# Reading a minibinder's interface with a bacterial HD domain-containing protein

The starting design is a 65-residue minibinder that lays two helices against its target, a bacterial HD domain-containing protein.

Target sequence: MLRWAALLHDIGKPATRRFEGAGTVTFHHHDVVGAKLARKRLRALRLDNDTIAAVSRLIELHLRFFGYTEGGWTDSAVRRYVRDAGEQLERLHIITRADVTTQNKRKAERLAFAYDDLELRIAQLAEQEELDAVRPELDGERIMAILGIPPGPAVGRAYKHLLEVRLDEGPIGPEAAEERLRAWWSEQA

Starting design: MKRMSKEELIFGLAMAIIRGIRIIADGMDDEDADEEEVERRAQRIFDLAAETKERYERQQAEAQQ

Structure prediction before any mutation:
Amino acid sequence: MLRWAALLHDIGKPATRRFEGAGTVTFHHHDVVGAKLARKRLRALRLDNDTIAAVSRLIELHLRFFGYTEGGWTDSAVRRYVRDAGEQLERLHIITRADVTTQNKRKAERLAFAYDDLELRIAQLAEQEELDAVRPELDGERIMAILGIPPGPAVGRAYKHLLEVRLDEGPIGPEAAEERLRAWWSEQA
Amino acid sequence: MKRMSKEELIFGLAMAIIRGIRIIADGMDDEDADEEEVERRAQRIFDLAAETKERYERQQAEAQQ
């Protein structure tokens, strides 16, 4: 039987020692080490591969969250957290909230606040990406062809107008978008 | 008592292993912690994971009869 303490000594010696001079840096990869330990334990239980993968991923990402409480996560790190969670993000929220409530009161309050902050950042980044991904229904080549104009500032203005239509009304179809483009163009001086 | 779903198995296993890892980590932060007692507590939690899996499998086997 593999003992957790022995495995921590083999893989992450700083993790089994006090953090006297090495503080947060000694656990730089502890989420990966924790996930490795979990996968080894789960394989010993002879679970199916899908279950092992799901459980291991949840453990790894939950342990990674404790790095968030130390601060310094960039937007890129938050995006990686979300990407790595994938379809399991809801499970991860539930598990992390449940684990936080089993801590002592002071620690639980700190961790809950940190997780509220992380969830807010996730929502803000997702909203920003949705807005950045929105596109008009007609591209620049179609605009030039429909209006009979060369590349230039007028194409950019038409593109921006169609983007506003898309944001206000959602997709209306290419024929309706062409009608709106021509109507807008006729109003240009 | 209702049968444990696969989703409940996944949550149960994740929680047990997370708690076992946390017990070890908290014990290592405590200068006065008895390493043998820390290991015993963590092992008890890991044993709950094994019991959870065994209960799930027993319920699946009974459903196959």

Binder helix 1 supplies most of the interface, setting nonpolar side chains against target V55, I59 and I95 and forming salt bridges with target D48, R91 and D99. Helix 2 reaches target R3, R41 and L45. All structures here are computed, and every statement about binding rests on a prediction rather than a measurement. Each mutant is built from, and compared with, the best design so far, called the incumbent.

## The middle of helix 1 and its neighbours

What do I18H and R22S do together? They are predicted to weaken binding. Binder I18 lay against target I59 and H62, while binder R22 paired with target D99. The mutant cannot be placed reliably, so lost nonpolar contact and lost charge pairing are only plausible causes.

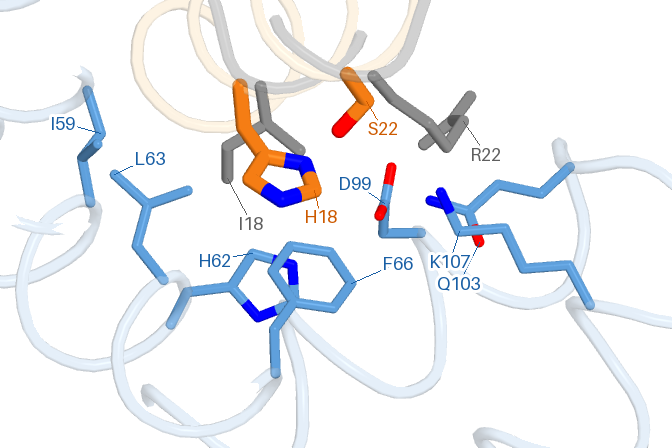
I18H and R22S near target I59, H62 and D99, with old side chains gray, new ones orange and target residues blue. Here and below, any dashes link polar atoms that lie close in one sampled model; only those that persist from model to model count as bonds in the text.

How do I17V and F46I fare? The pair is predicted to be deleterious. Binder I17 met target A38, L42 and I59, and binder F46 rested against target R41. No dependable pose emerges, perhaps because the smaller side chains leave these surfaces poorly covered.

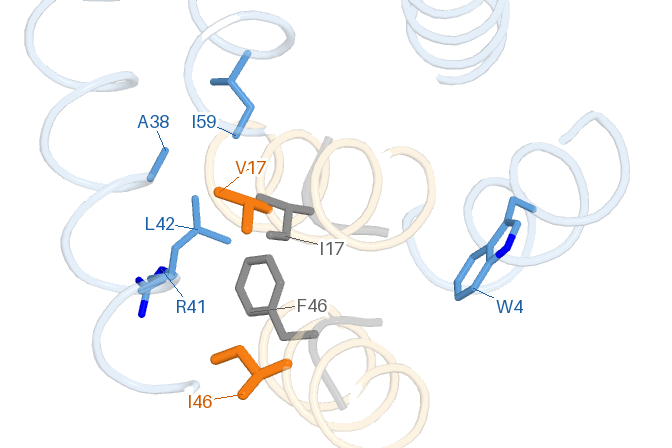
I17V and F46I with target A38, R41, L42 and I59.

What about I17M with E35P? This mutant is predicted to strengthen binding and becomes the incumbent. Binder M17 retains target A38 and I59, though not L42. Binder P35 meets target R3 and W4, where the glutamate had no lasting partner. Methionine's flexibility or proline's nonpolar ring against tryptophan could explain the gain.

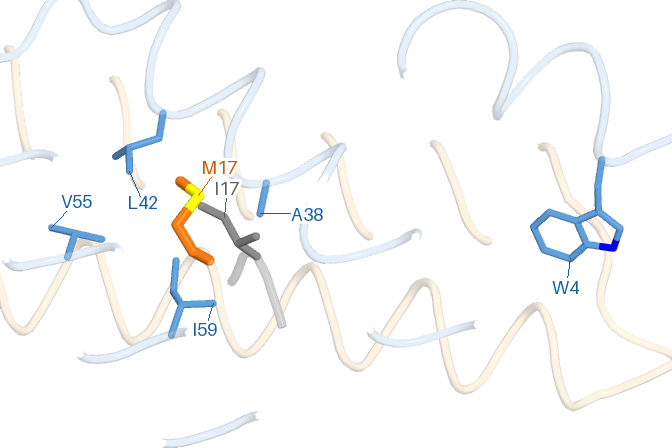
I17M among target A38, L42, V55 and I59.

## Both helices and their charged surroundings

What follows from R22P, G27L and E39Y? They are predicted to weaken binding greatly. In the incumbent, R22 bridges to target D31 and D99, binder G27 grazes target W4, and binder E39 has no regular partner. The mutant's placement is uncertain, but proline removes the positive charge and probably distorts helix 1.

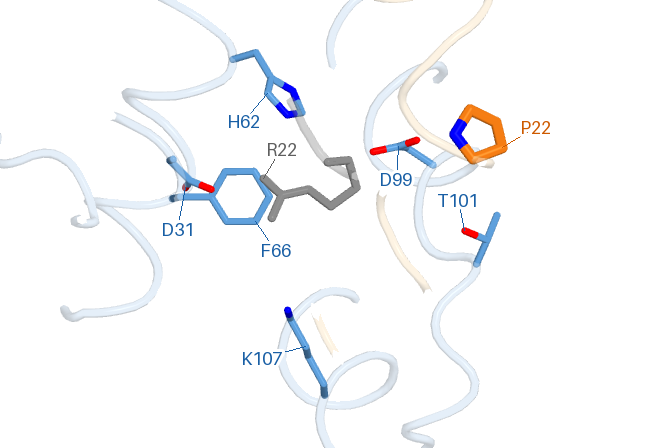
R22P overlaid on the earlier pose, near target D31, F66 and D99.

How does binding respond to A25R and K53M? The substitutions are predicted to weaken it. Binder R25 still touches target H30. Binder M53 lies against target L45 and L47 but lacks lysine's hydrogen bond to the L45 backbone. The pose also shifts, giving up target V33 and L37. The missing bond or arginine's bulk may be responsible.

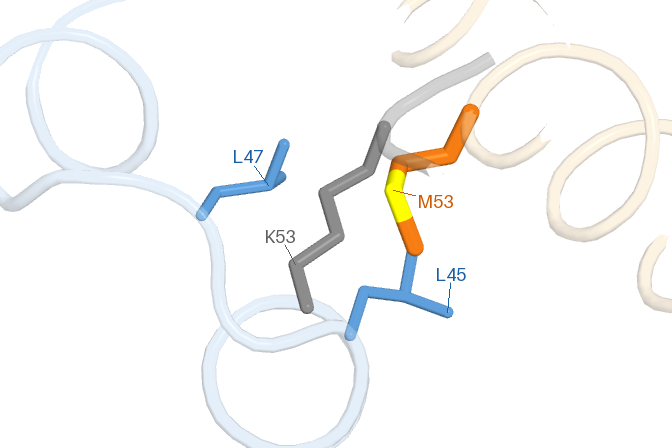
K53M beside target L45 and L47.

What happens with A14K, R19A and D26P? They are predicted to be strongly deleterious. Binder A14 sat against target L58, binder R19 skimmed target T101, and binder D26 paired with target K107. Without a trustworthy new pose, a crowded lysine and a helix-disrupting proline remain suspects.

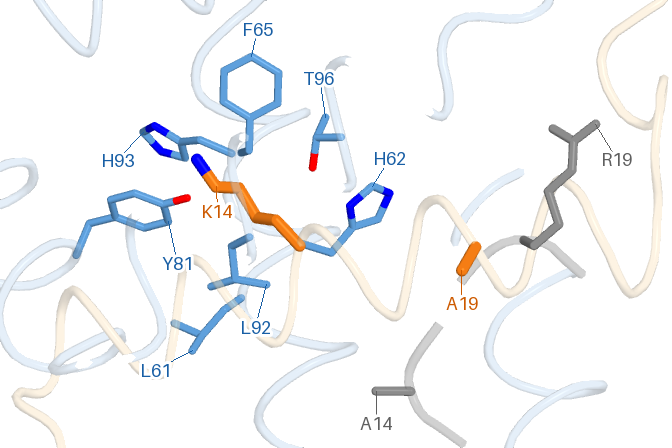
A14K and R19A overlaid on the earlier pose, near target L61, H62 and T96.

What is the effect of I18S with F46R? Predicted binding is far weaker. Binder I18 covered target I59 and H62, and binder F46 covered target A38 and R41. The new arrangement is unresolved, but serine offers little nonpolar surface, and arginine could repel target R41.

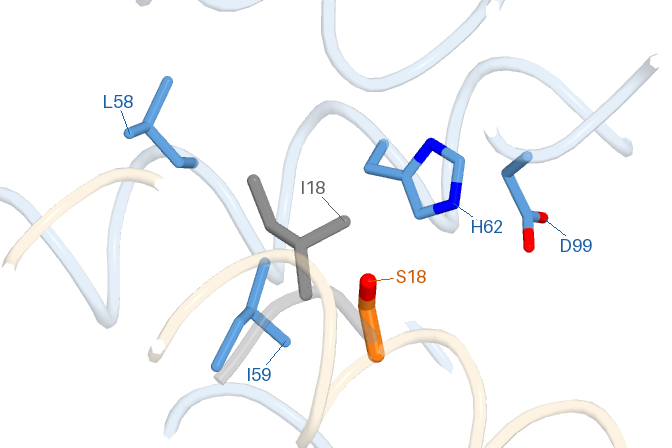
I18S with target L58, I59, H62 and D99.

How do K6A, I21A and R22N compare with the incumbent? They are predicted to be deleterious. Binder A6 loses lysine's links to target D48 and T51, and binder A21 no longer reaches target A35. Binder N22 hydrogen-bonds to target D99, replacing salt bridges to target D31 and D99. Any of these losses could matter.

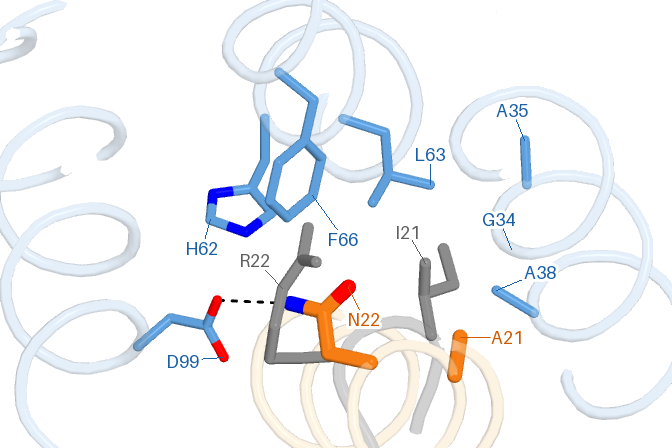
R22N and I21A with target G34, A35, A38 and D99.

And I18S, I21T and D26T together? They are predicted to weaken binding sharply, and no convincing pose remains. Polar groups replace the isoleucines that faced target I59, H62 and the G34 to A38 stretch, which probably suits that largely nonpolar surface poorly. Threonine also cannot reproduce binder D26's salt bridge to target K107.

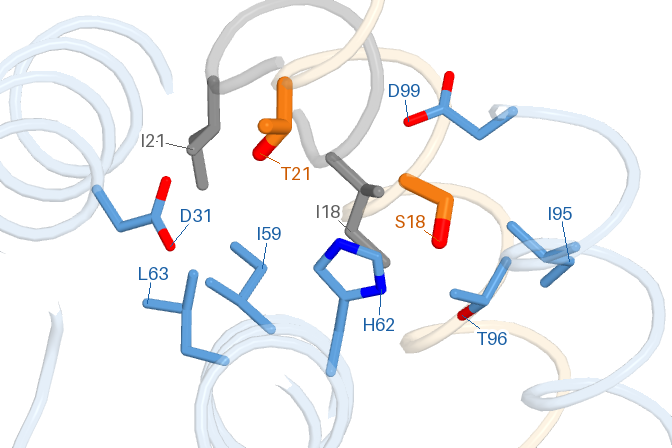
I21T and I18S overlaid on the earlier pose, near target I59, H62 and L63.

## The ends of helix 1

What comes of I24Y and M28V? They are predicted to be neutral, so the incumbent stays. Binder Y24 adds target V33 to its contacts with G34 and L37, while binder V28 keeps target H30 but loses W4 and V33. The pose moves, breaking binder R22's bridge to target D99. Gains and losses may cancel.

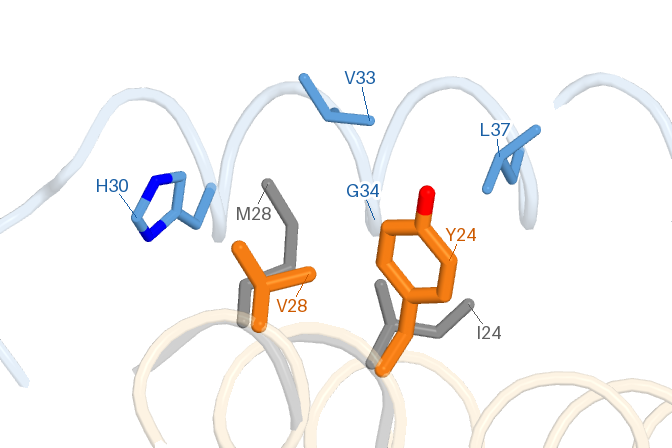
I24Y and M28V near target H30, V33 and L37, with the old binder overlaid on the new pose.

How do D26G and E39K fare? The pair is predicted to be highly deleterious, leaving no reliable pose. Glycine removes the salt bridge to target K107 and may loosen the helix. Binder E39 had no persistent contact, but lysine there might repel nearby target R3.

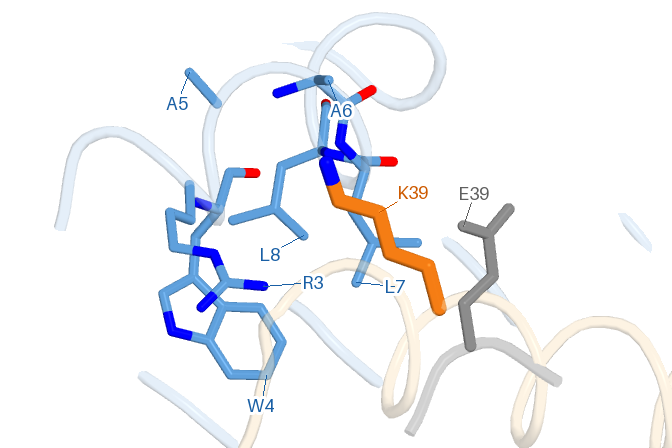
E39K overlaid on the earlier pose, near target R3 and W4.

What do E7S, E31P and T52I bring? They are predicted to be beneficial, and all are carried forward. Binder S7 hydrogen-bonds to target R91, which the incumbent's E7 no longer held steadily. Binder I21 also regains target L63. Neither binder P31, in the loop, nor I52 maintains a target contact, so any contribution from them is presumably indirect.

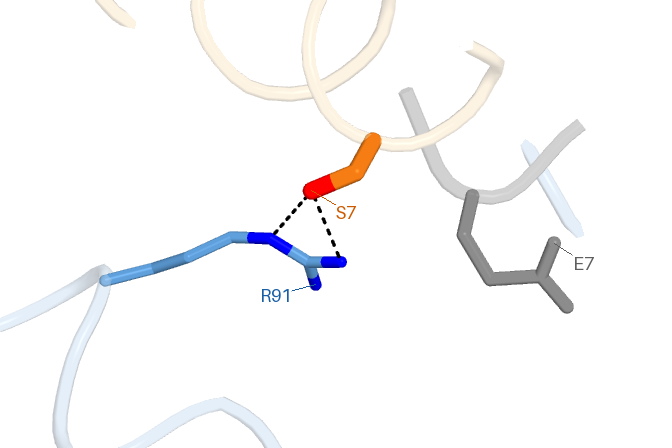
E7S beside target R91.

## Along the face of helix 1

What results from M15V, M17L and I24L? They are predicted to weaken binding. Binder V15 only brushes target I95. Binder L17 keeps target I59 but trades A38 for R41 and L42, and binder L24 meets target W4 instead of G34 and L37. All remain nonpolar, suggesting that reach and shape matter here.

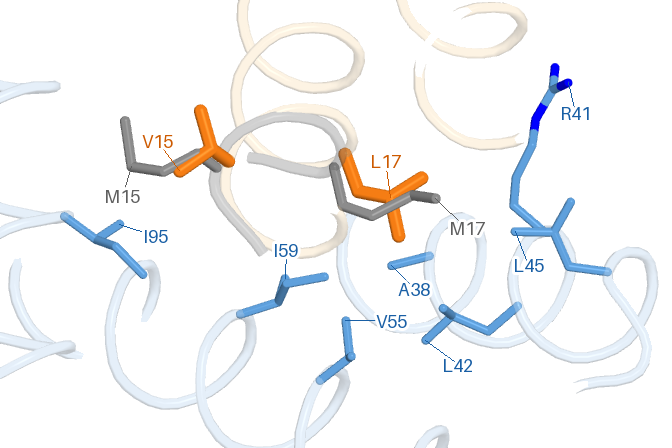
M17L and M15V with target A38, L42, I59 and I95.

What about F11L with A25S? The pair is predicted to strengthen binding and joins the incumbent. Binder L11 preserves phenylalanine's contacts with target R91, I94 and I95. Binder S25 stays against target H30 and adds a hydrogen bond to target D31. That bond is an appealing explanation, although neither substitution is tested alone.

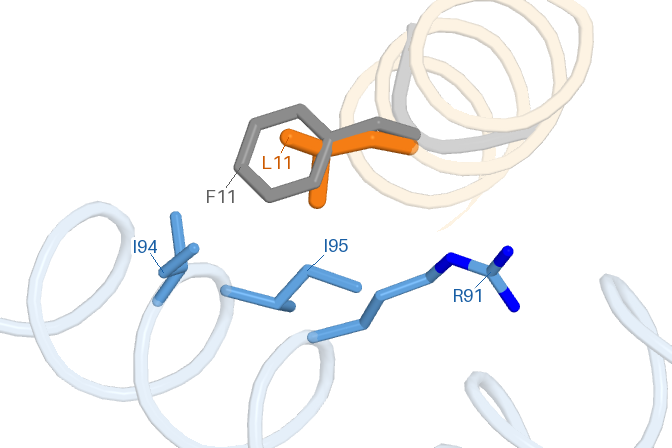
F11L among target R91, I94 and I95.

## The helix 2 flank

How do Q43A and K53R affect binding? They are predicted to be neutral and are not kept. Binder R53 preserves the hydrogen bond to the target L45 backbone. Binder A43 loses glutamine's hydrogen bond to target R41, but binder D47 gains a salt bridge there, possibly compensating.

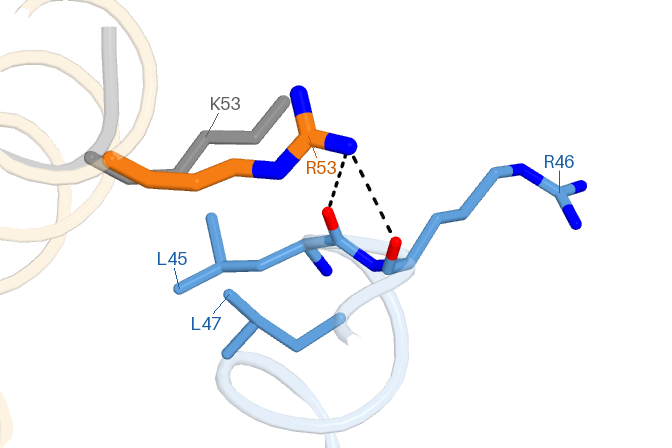
K53R beside target L45, R46 and L47.

## The whole interface

The best design carries E7S, F11L, I17M, A25S, E31P, E35P and T52I, and is predicted to bind far better than the start, with a confidently modelled interface.

Final sequence: MKRMSKSELILGLAMAMIRGIRIISDGMDDPDADPEEVERRAQRIFDLAAEIKERYERQQAEAQQ

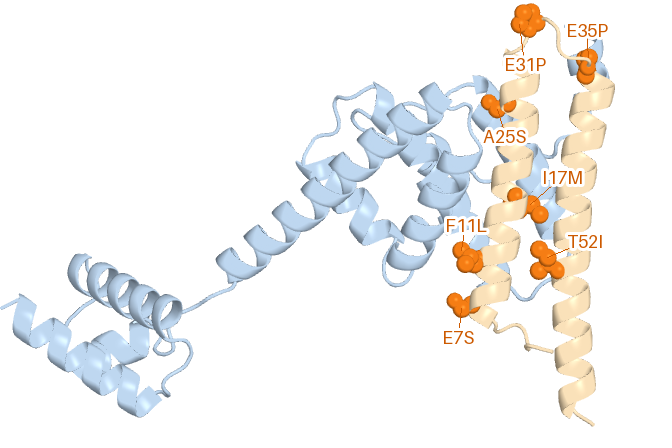
The final complex, with the target pale blue, the binder pale orange and side chains that differ from the start as orange spheres.

Because substitutions come in groups, individual preferences are inferences. The predictions favor a nonpolar stripe on binder helix 1: I10 and L11 toward target V55 and I95, small A14 against target L58, and M17, I18 and I21 across target A38, I59 and L63. On helix 2, they favor P35 by target W4 and aromatic F46 by target R41.

Around this core, they favor matched polar partners: binder K6 for target D48, binder S7 for target R91, binder R22 and S25 for target D31, and lysine or arginine at binder position 53 for the target L45 backbone. They disfavor smaller or polar replacements in the core, proline within helix 1, and combinations that remove binder R22 or D26.